Engineer: A loop methionine sits beside a helix at this site on the target, a nuclease from Hyphomicrobiales. The binder is a nanobody, numbered sequentially rather than by an antibody scheme.

Target: MNWKPISAAFLSVLSAVVYTHDASAGSCTAVARGACVIDGDTITVNRERIRIANVDAPEISRPKCDAERRLGLVAKRRLAELLAAGEPVIKRGDPDSGRIKDRYGRTLATITVNGKDVGEALISEMLARPWGGKRRSWCE

Starting binder: EVQLVESGGGLVQAGGSLRLFCAASGFTVSSYSIAWLRQAPGKRREWVALILPNGEIIYADSVKDRFTISRDNAKNTVSLQMNSLKPEDTAIYFCARGGSDEGPLWGQGTQVTVSS

Folding the sequences together gives this model.
């Protein structure tokens, strides 16, 4: 998702109140077709938060170490590249459990682009791990 | 036949250096992410360094500024230069390739022992 058009009034107000500290925080990497990548296993599509069901990616917002943050930033960028390579096909639901939403209200889904599962691509690039029901440390 | 073979391990005094090599056969190293990991006795395998197909490199905090991963596409190898070695760096070092539906491809590992 690109920046929305900003009216002169909003641009004026946003310039006055926008402090640089939030420019990078909470940001997502916009990709075509209304998708925006939050981190290596989370995207939004038209305001729907989607958790990619089969992967566990390093944390960016609350990492346990700097290496986790750095790997997470790479995973985020790589997911954006994978999603931009073609038209994503989003299959909602966790294939392992059948659940549609996780406990945080995110939609569980798998995503393919050009027939290739993006979660499996991240795992194969060592930028994510298979999801095993709980998070594993990236700092040990 | 697809394999990774580590070499260059050995015994070195603290403060010394070693260079490890990961030789690949059956695939091109520049087409895959290649990582170095290590496992000390009684500990879980620990990620050390990663080089992506596009050449981007990431290091674990514990080795940043002391270790350097590099890729030689002509020799089809990835290497790990380890400087300022500490006893805590003692471990079996493995290289691994991503990019397979069956999970990562692992080498057998090479022992690095750093004496104090």

How do they meet?

Analyst: The structures and binding outcomes here are computed predictions, not measurements. That methionine, target Met126, touches binder Ala35 and Ala96. Binder Trp47 and Ile58 lie against the target helix carrying Leu71, and binder Glu56 forms a salt bridge with target Arg77.

Engineer: What happens on mutating binder threonine 28 to aspartate, glycine 98 to methionine, glycine 99 to tyrosine and serine 100 to phenylalanine?

Analyst: Thr28 has no steady contact. In CDR3, Gly99 shares a backbone hydrogen bond with target Ser124, which its neighbours graze. The variant is predicted to bind far worse, with no reliable pose. Three bulky additions may crowd the loop, but none can be singled out.

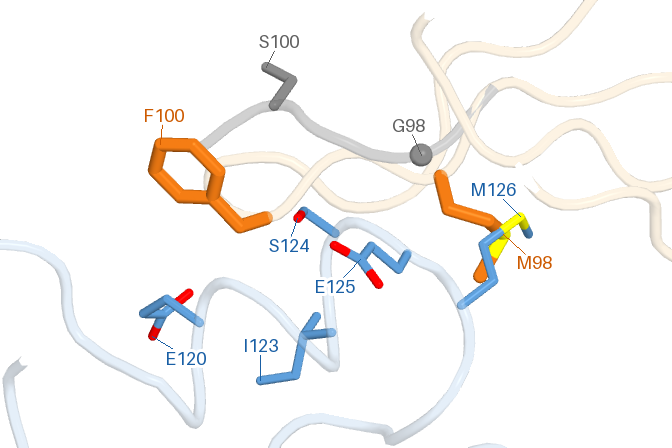
Serine 100 to phenylalanine and glycine 98 to methionine, overlaid on the parent's pose near target Ser124 and Met126, with old side chains gray, new ones orange and target residues blue. The close-ups each come from a single predicted structure, whose polar contacts are dashed; the discussion ignores those that don't recur across predictions.

Engineer: And serine 33 to glycine, in CDR1?

Analyst: Ser33 only brushes target Glu125. The mutation is predicted to improve binding, so this variant becomes the parent, the design that further mutations build on. Gly33 makes a backbone hydrogen bond with target Ser124, and binder Tyr32, Leu50 and Pro53 gain packing. Losing the side chain may let the loop approach more closely.

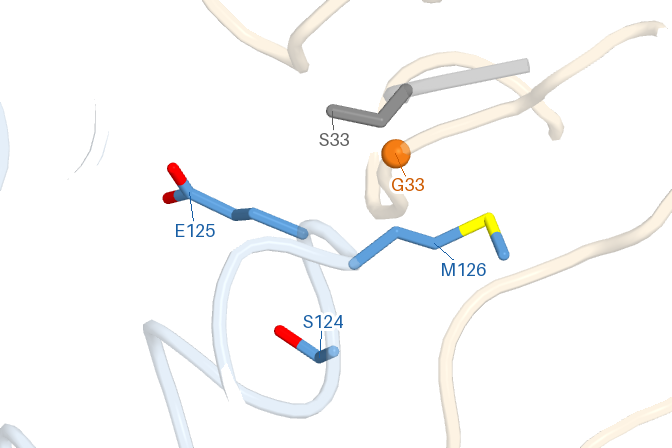
Serine 33 to glycine, with target Ser124, Glu125 and Met126.

Engineer: What about tyrosine 32 to leucine, next door?

Analyst: Tyr32 rests on target Ser124. Predicted affinity decreases, and the parent stays. Leucine touches the same residue, so that contact does not explain the loss.

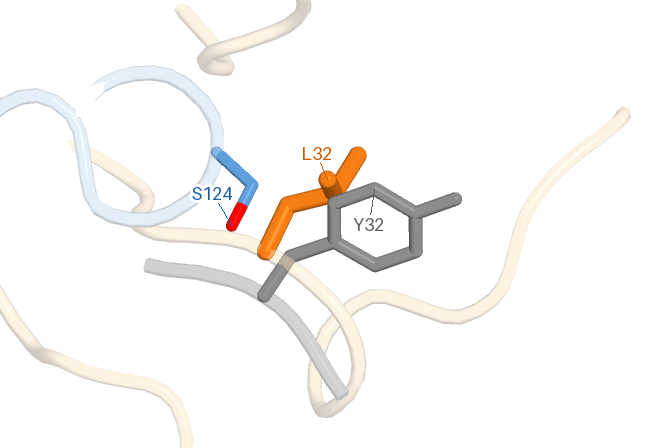
Tyrosine 32 to leucine, beside target Ser124.

Engineer: How does leucine 50 to isoleucine fare?

Analyst: Leu50, in CDR2, lies against target Met126. This variant is predicted to bind worse. Ile50 meets target Leu71 instead, and binder Tyr59 loses its backbone hydrogen bond to target Arg70. Isoleucine's earlier branch may fit awkwardly.

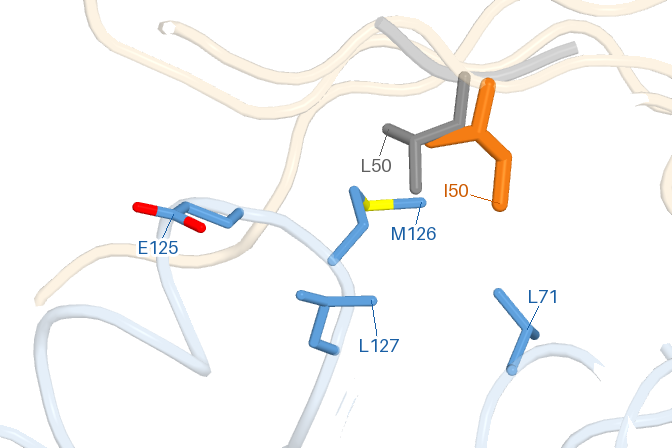
Leucine 50 to isoleucine, with target Leu71 and Met126.

Engineer: Suppose we combine serine 31 to threonine, glycine 33 to serine, proline 53 to leucine and glycine 98 to leucine?

Analyst: Ser31 and Gly98 skim the target, Gly33 bonds to target Ser124, and Pro53 touches target Glu125. Predicted affinity decreases sharply, and no dependable pose emerges. Added bulk may prevent a close approach, though the individual effects are unknown.

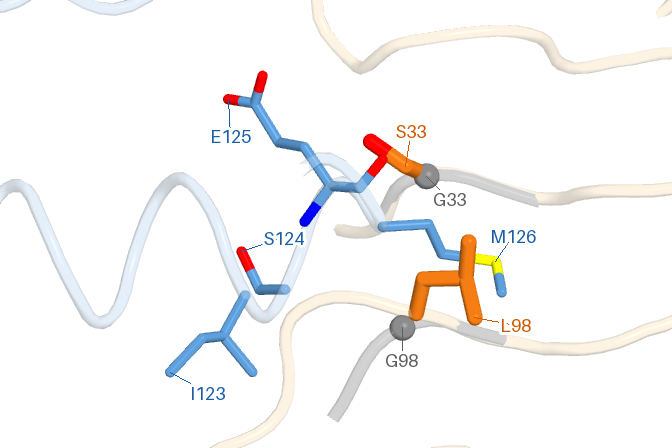
Glycine 98 to leucine and glycine 33 to serine, overlaid on the parent's pose near target Ile123 through Met126.

Engineer: And proline 53 to threonine alone?

Analyst: That CDR2 proline sits against target Glu125. The variant is predicted to bind far better and becomes the parent. Thr53 keeps the packing and hydrogen bonds to the glutamate through both backbone and side chain, while binder Leu52 also touches it. Proline has neither an amide hydrogen nor a hydroxyl, so new hydrogen bonding probably explains the gain.

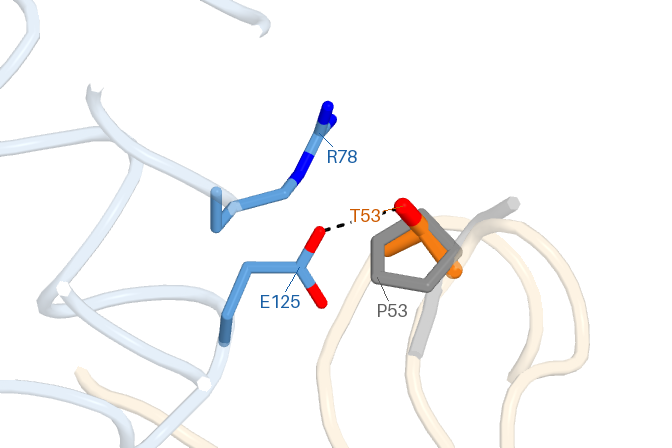
Proline 53 to threonine, with target Arg78 and Glu125.

Engineer: What of glycine 33 to serine, glycine 99 to arginine, serine 100 to phenylalanine and glutamate 102 to proline?

Analyst: In this parent, Gly33 and Gly99 make backbone hydrogen bonds with target Ser124 and Ile123 respectively, while Ser100 and Glu102 lack steady contacts. The combination is predicted to improve binding, and all four carry forward.

The pose shifts. Ser33 bonds to the backbone of target Glu125, Arg99 forms a salt bridge with target Glu120, and Phe100 settles against target Met126 and Trp138. Pro102 makes no lasting contact. Charge pairing and aromatic packing plausibly help, but this variant cannot apportion credit. Serine's return suggests that the preference at position 33 may depend on context.

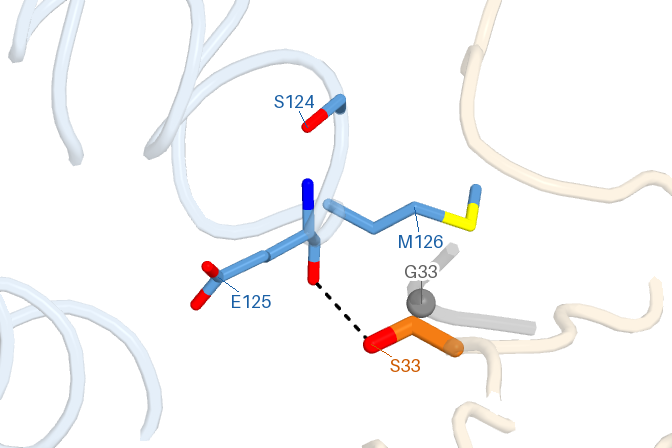
Glycine 33 to serine, with target Ser124, Glu125 and Met126.

Engineer: What does reverting arginine 99 to glycine do?

Analyst: Arg99 pairs with target Glu120 and leans on target Ile123. The reversal is predicted to impair binding, so arginine stays. Gly99 makes a backbone hydrogen bond with target Ser124, which apparently cannot replace the salt bridge and packing.

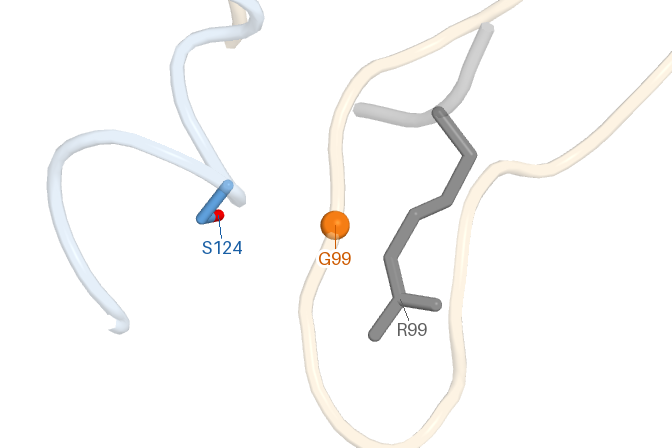
Arginine 99 to glycine near target Ser124, with the parent overlaid on the variant's pose.

Engineer: How about leucine 52 to proline, isoleucine 58 to leucine, tyrosine 59 to isoleucine and alanine 96 to isoleucine?

Analyst: In CDR2, Leu52 touches target Val74 and Leu127, and Ile58 touches target Ala67 and Arg70. Binder Tyr59 and Ala96 make only glancing contacts. The set is predicted to impair binding severely, leaving no trustworthy pose. Proline might distort CDR2, but any of the four could contribute.

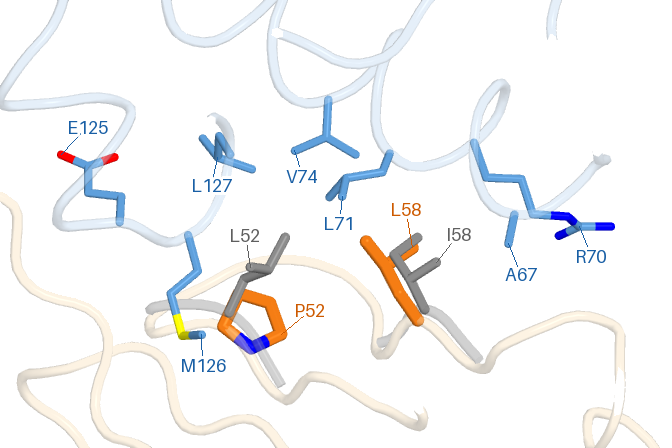
Isoleucine 58 to leucine and leucine 52 to proline, overlaid on the parent's pose near target Ala67, Arg70, Val74 and Leu127.

Engineer: And leucine 50 to proline?

Analyst: Leu50 now spans target Leu71 and Met126. Predicted affinity is about unchanged, and the parent stays. Pro50 hardly reaches target Leu71, but binder Trp47 and Ile58 pick up packing there, perhaps compensating.

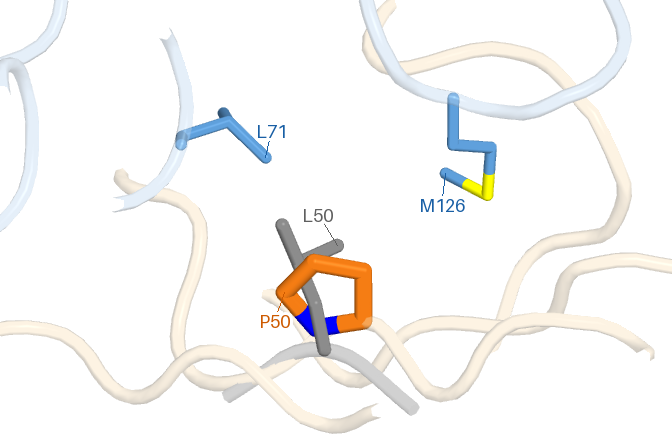
Leucine 50 to proline, with target Leu71 and Met126.

Engineer: What about arginine 97 to valine, in CDR3?

Analyst: Arg97 merely grazes target Met126. The variant is predicted to bind far worse. Valine grazes it too, so direct contacts offer no explanation. Binder Leu50, Leu52 and Glu56 lose packing, suggesting that arginine may support the pose indirectly.

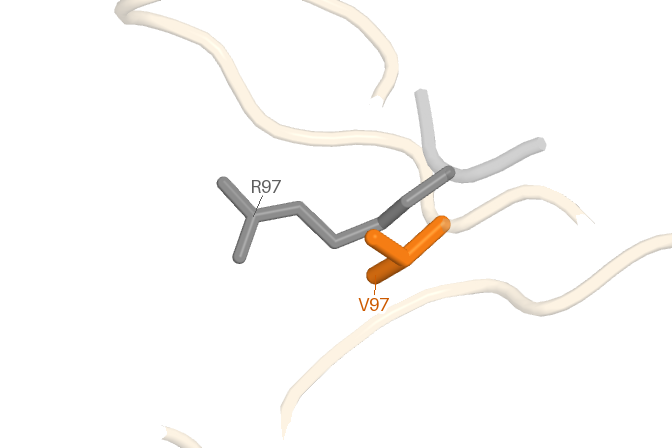
Arginine 97 to valine, with no target residue close enough to draw.

Engineer: And phenylalanine 100 to isoleucine?

Analyst: The ring lies against target Met126 and Trp138. Predicted affinity decreases greatly. Ile100 holds no steady contact, probably because a shorter, branched side chain lacks the ring's reach and flat face.

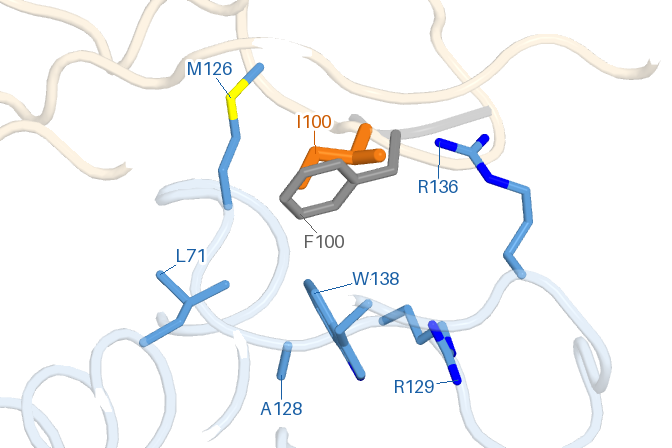
Phenylalanine 100 to isoleucine, with target Met126, Arg136 and Trp138.

Engineer: What does isoleucine 34 to leucine do?

Analyst: Ile34, in CDR1, scarcely meets target Met126. The variant is predicted to bind about equally well and is not kept. Leu34 is just as peripheral, which may explain the tolerance, although binder Leu50 loses its packing against that methionine.

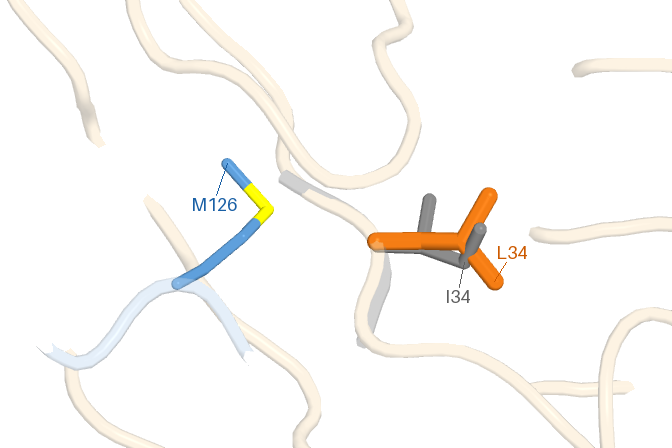
Isoleucine 34 to leucine, beside target Met126.

Engineer: How does leucine 50 to phenylalanine fare?

Analyst: The parent's leucine contacts target Leu71 and Met126. This mutation is predicted to impair binding greatly, and the pose becomes uncertain. Since compact proline is tolerated and isoleucine costs less, the ring is probably too large.

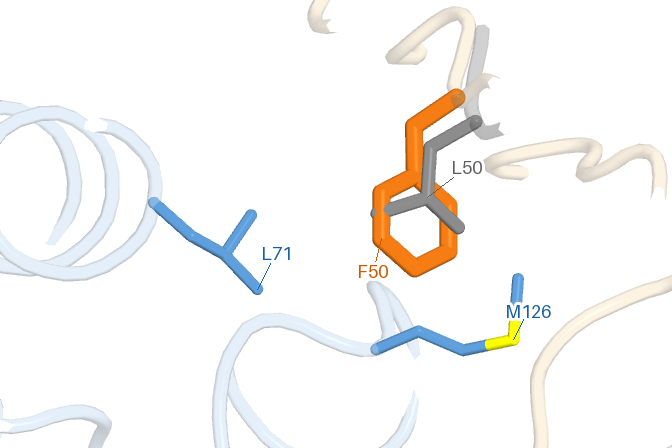
Leucine 50 to phenylalanine, with target Leu71 and Met126.

Engineer: Suppose we combine isoleucine 34 to tyrosine, alanine 35 to tyrosine, glycine 98 to valine and phenylalanine 100 to methionine?

Analyst: All four border target Met126, with Ala35 and Phe100 packed against it. Predicted affinity decreases steeply, with no convincing pose. Crowding around the methionine or losing the Phe100 ring could be responsible.

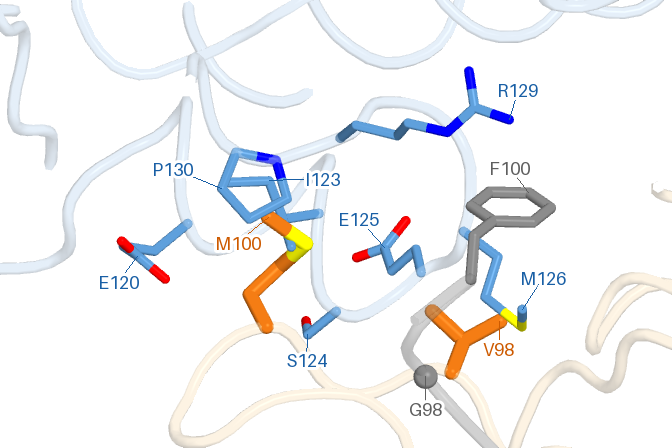
Phenylalanine 100 to methionine and glycine 98 to valine, overlaid on the parent's pose near target Glu120, Ile123 and Met126.

Engineer: And aspartate 101 to tyrosine?

Analyst: Asp101, in CDR3, forms a salt bridge with target Arg136. The variant is predicted to bind much worse. Tyr101 finds no steady partner, and binder Phe100 slips off target Met126. The charge pair may anchor the loop.

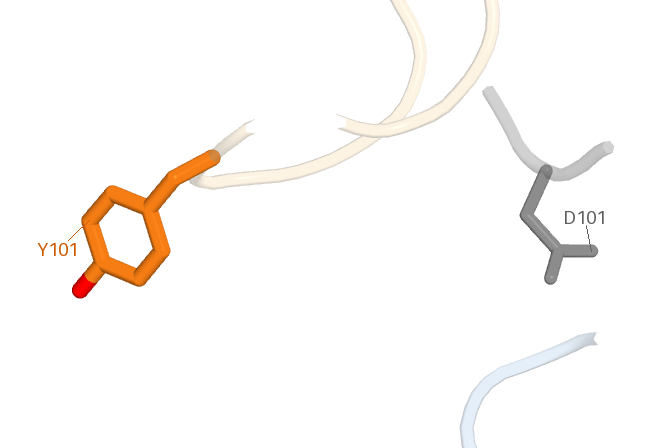
Aspartate 101 to tyrosine, with the parent overlaid on the variant's pose and no target residue close enough to draw.

Engineer: What about aspartate 101 to leucine?

Analyst: The parent has the same bridge to target Arg136. Predicted affinity again decreases sharply. Leu101 makes no lasting contact, and binder Ser33, Leu50 and Leu52 lose packing. Two different uncharged replacements behaving alike point to the missing carboxylate.

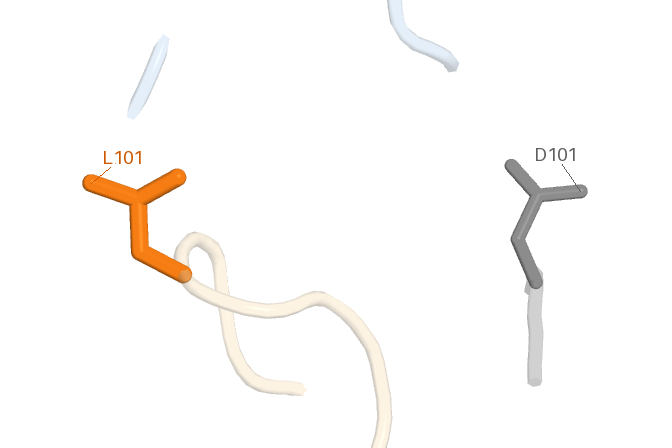
Aspartate 101 to leucine, with the parent overlaid on the variant's pose and no target residue within drawing range.

Engineer: Which design is best overall?

Analyst: The current parent, which is predicted to bind far better than the start and has a confidently modelled interface. It carries proline 53 to threonine, glycine 99 to arginine, serine 100 to phenylalanine and glutamate 102 to proline.

Final binder: EVQLVESGGGLVQAGGSLRLFCAASGFTVSSYSIAWLRQAPGKRREWVALILTNGEIIYADSVKDRFTISRDNAKNTVSLQMNSLKPEDTAIYFCARGRFDPGPLWGQGTQVTVSS

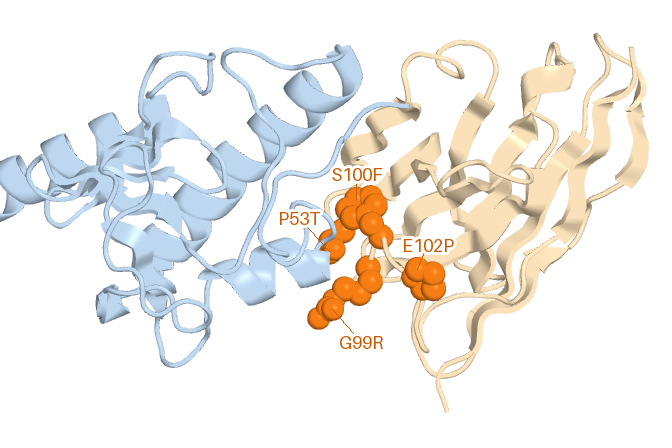
The whole final complex, with the target pale blue, the binder pale orange and side chains that differ from the start as orange spheres.

Engineer: What does this target want from a binder?

Analyst: The predictions favor an aromatic ring at binder position 100, against target Met126 and Trp138, flanked by complementary charges: arginine at 99 for target Glu120 and aspartate at 101 for target Arg136. Small residues at binder positions 33 and 35 and leucine at 50 surround the methionine, while binder Trp47, Leu52, Glu56 and Ile58 cover the target helix from Ala67 to Arg77.

They also favor keeping binder Arg97, despite its minimal contact, and Thr53, although its hydrogen bonds appear before the pose shift and are not among the final contacts. They disfavor isoleucine or phenylalanine at binder position 50 and removing either CDR3 salt bridge. Enlarging binder Gly98 deserves caution too: every variant doing so is predicted to bind far worse, though each carries other mutations.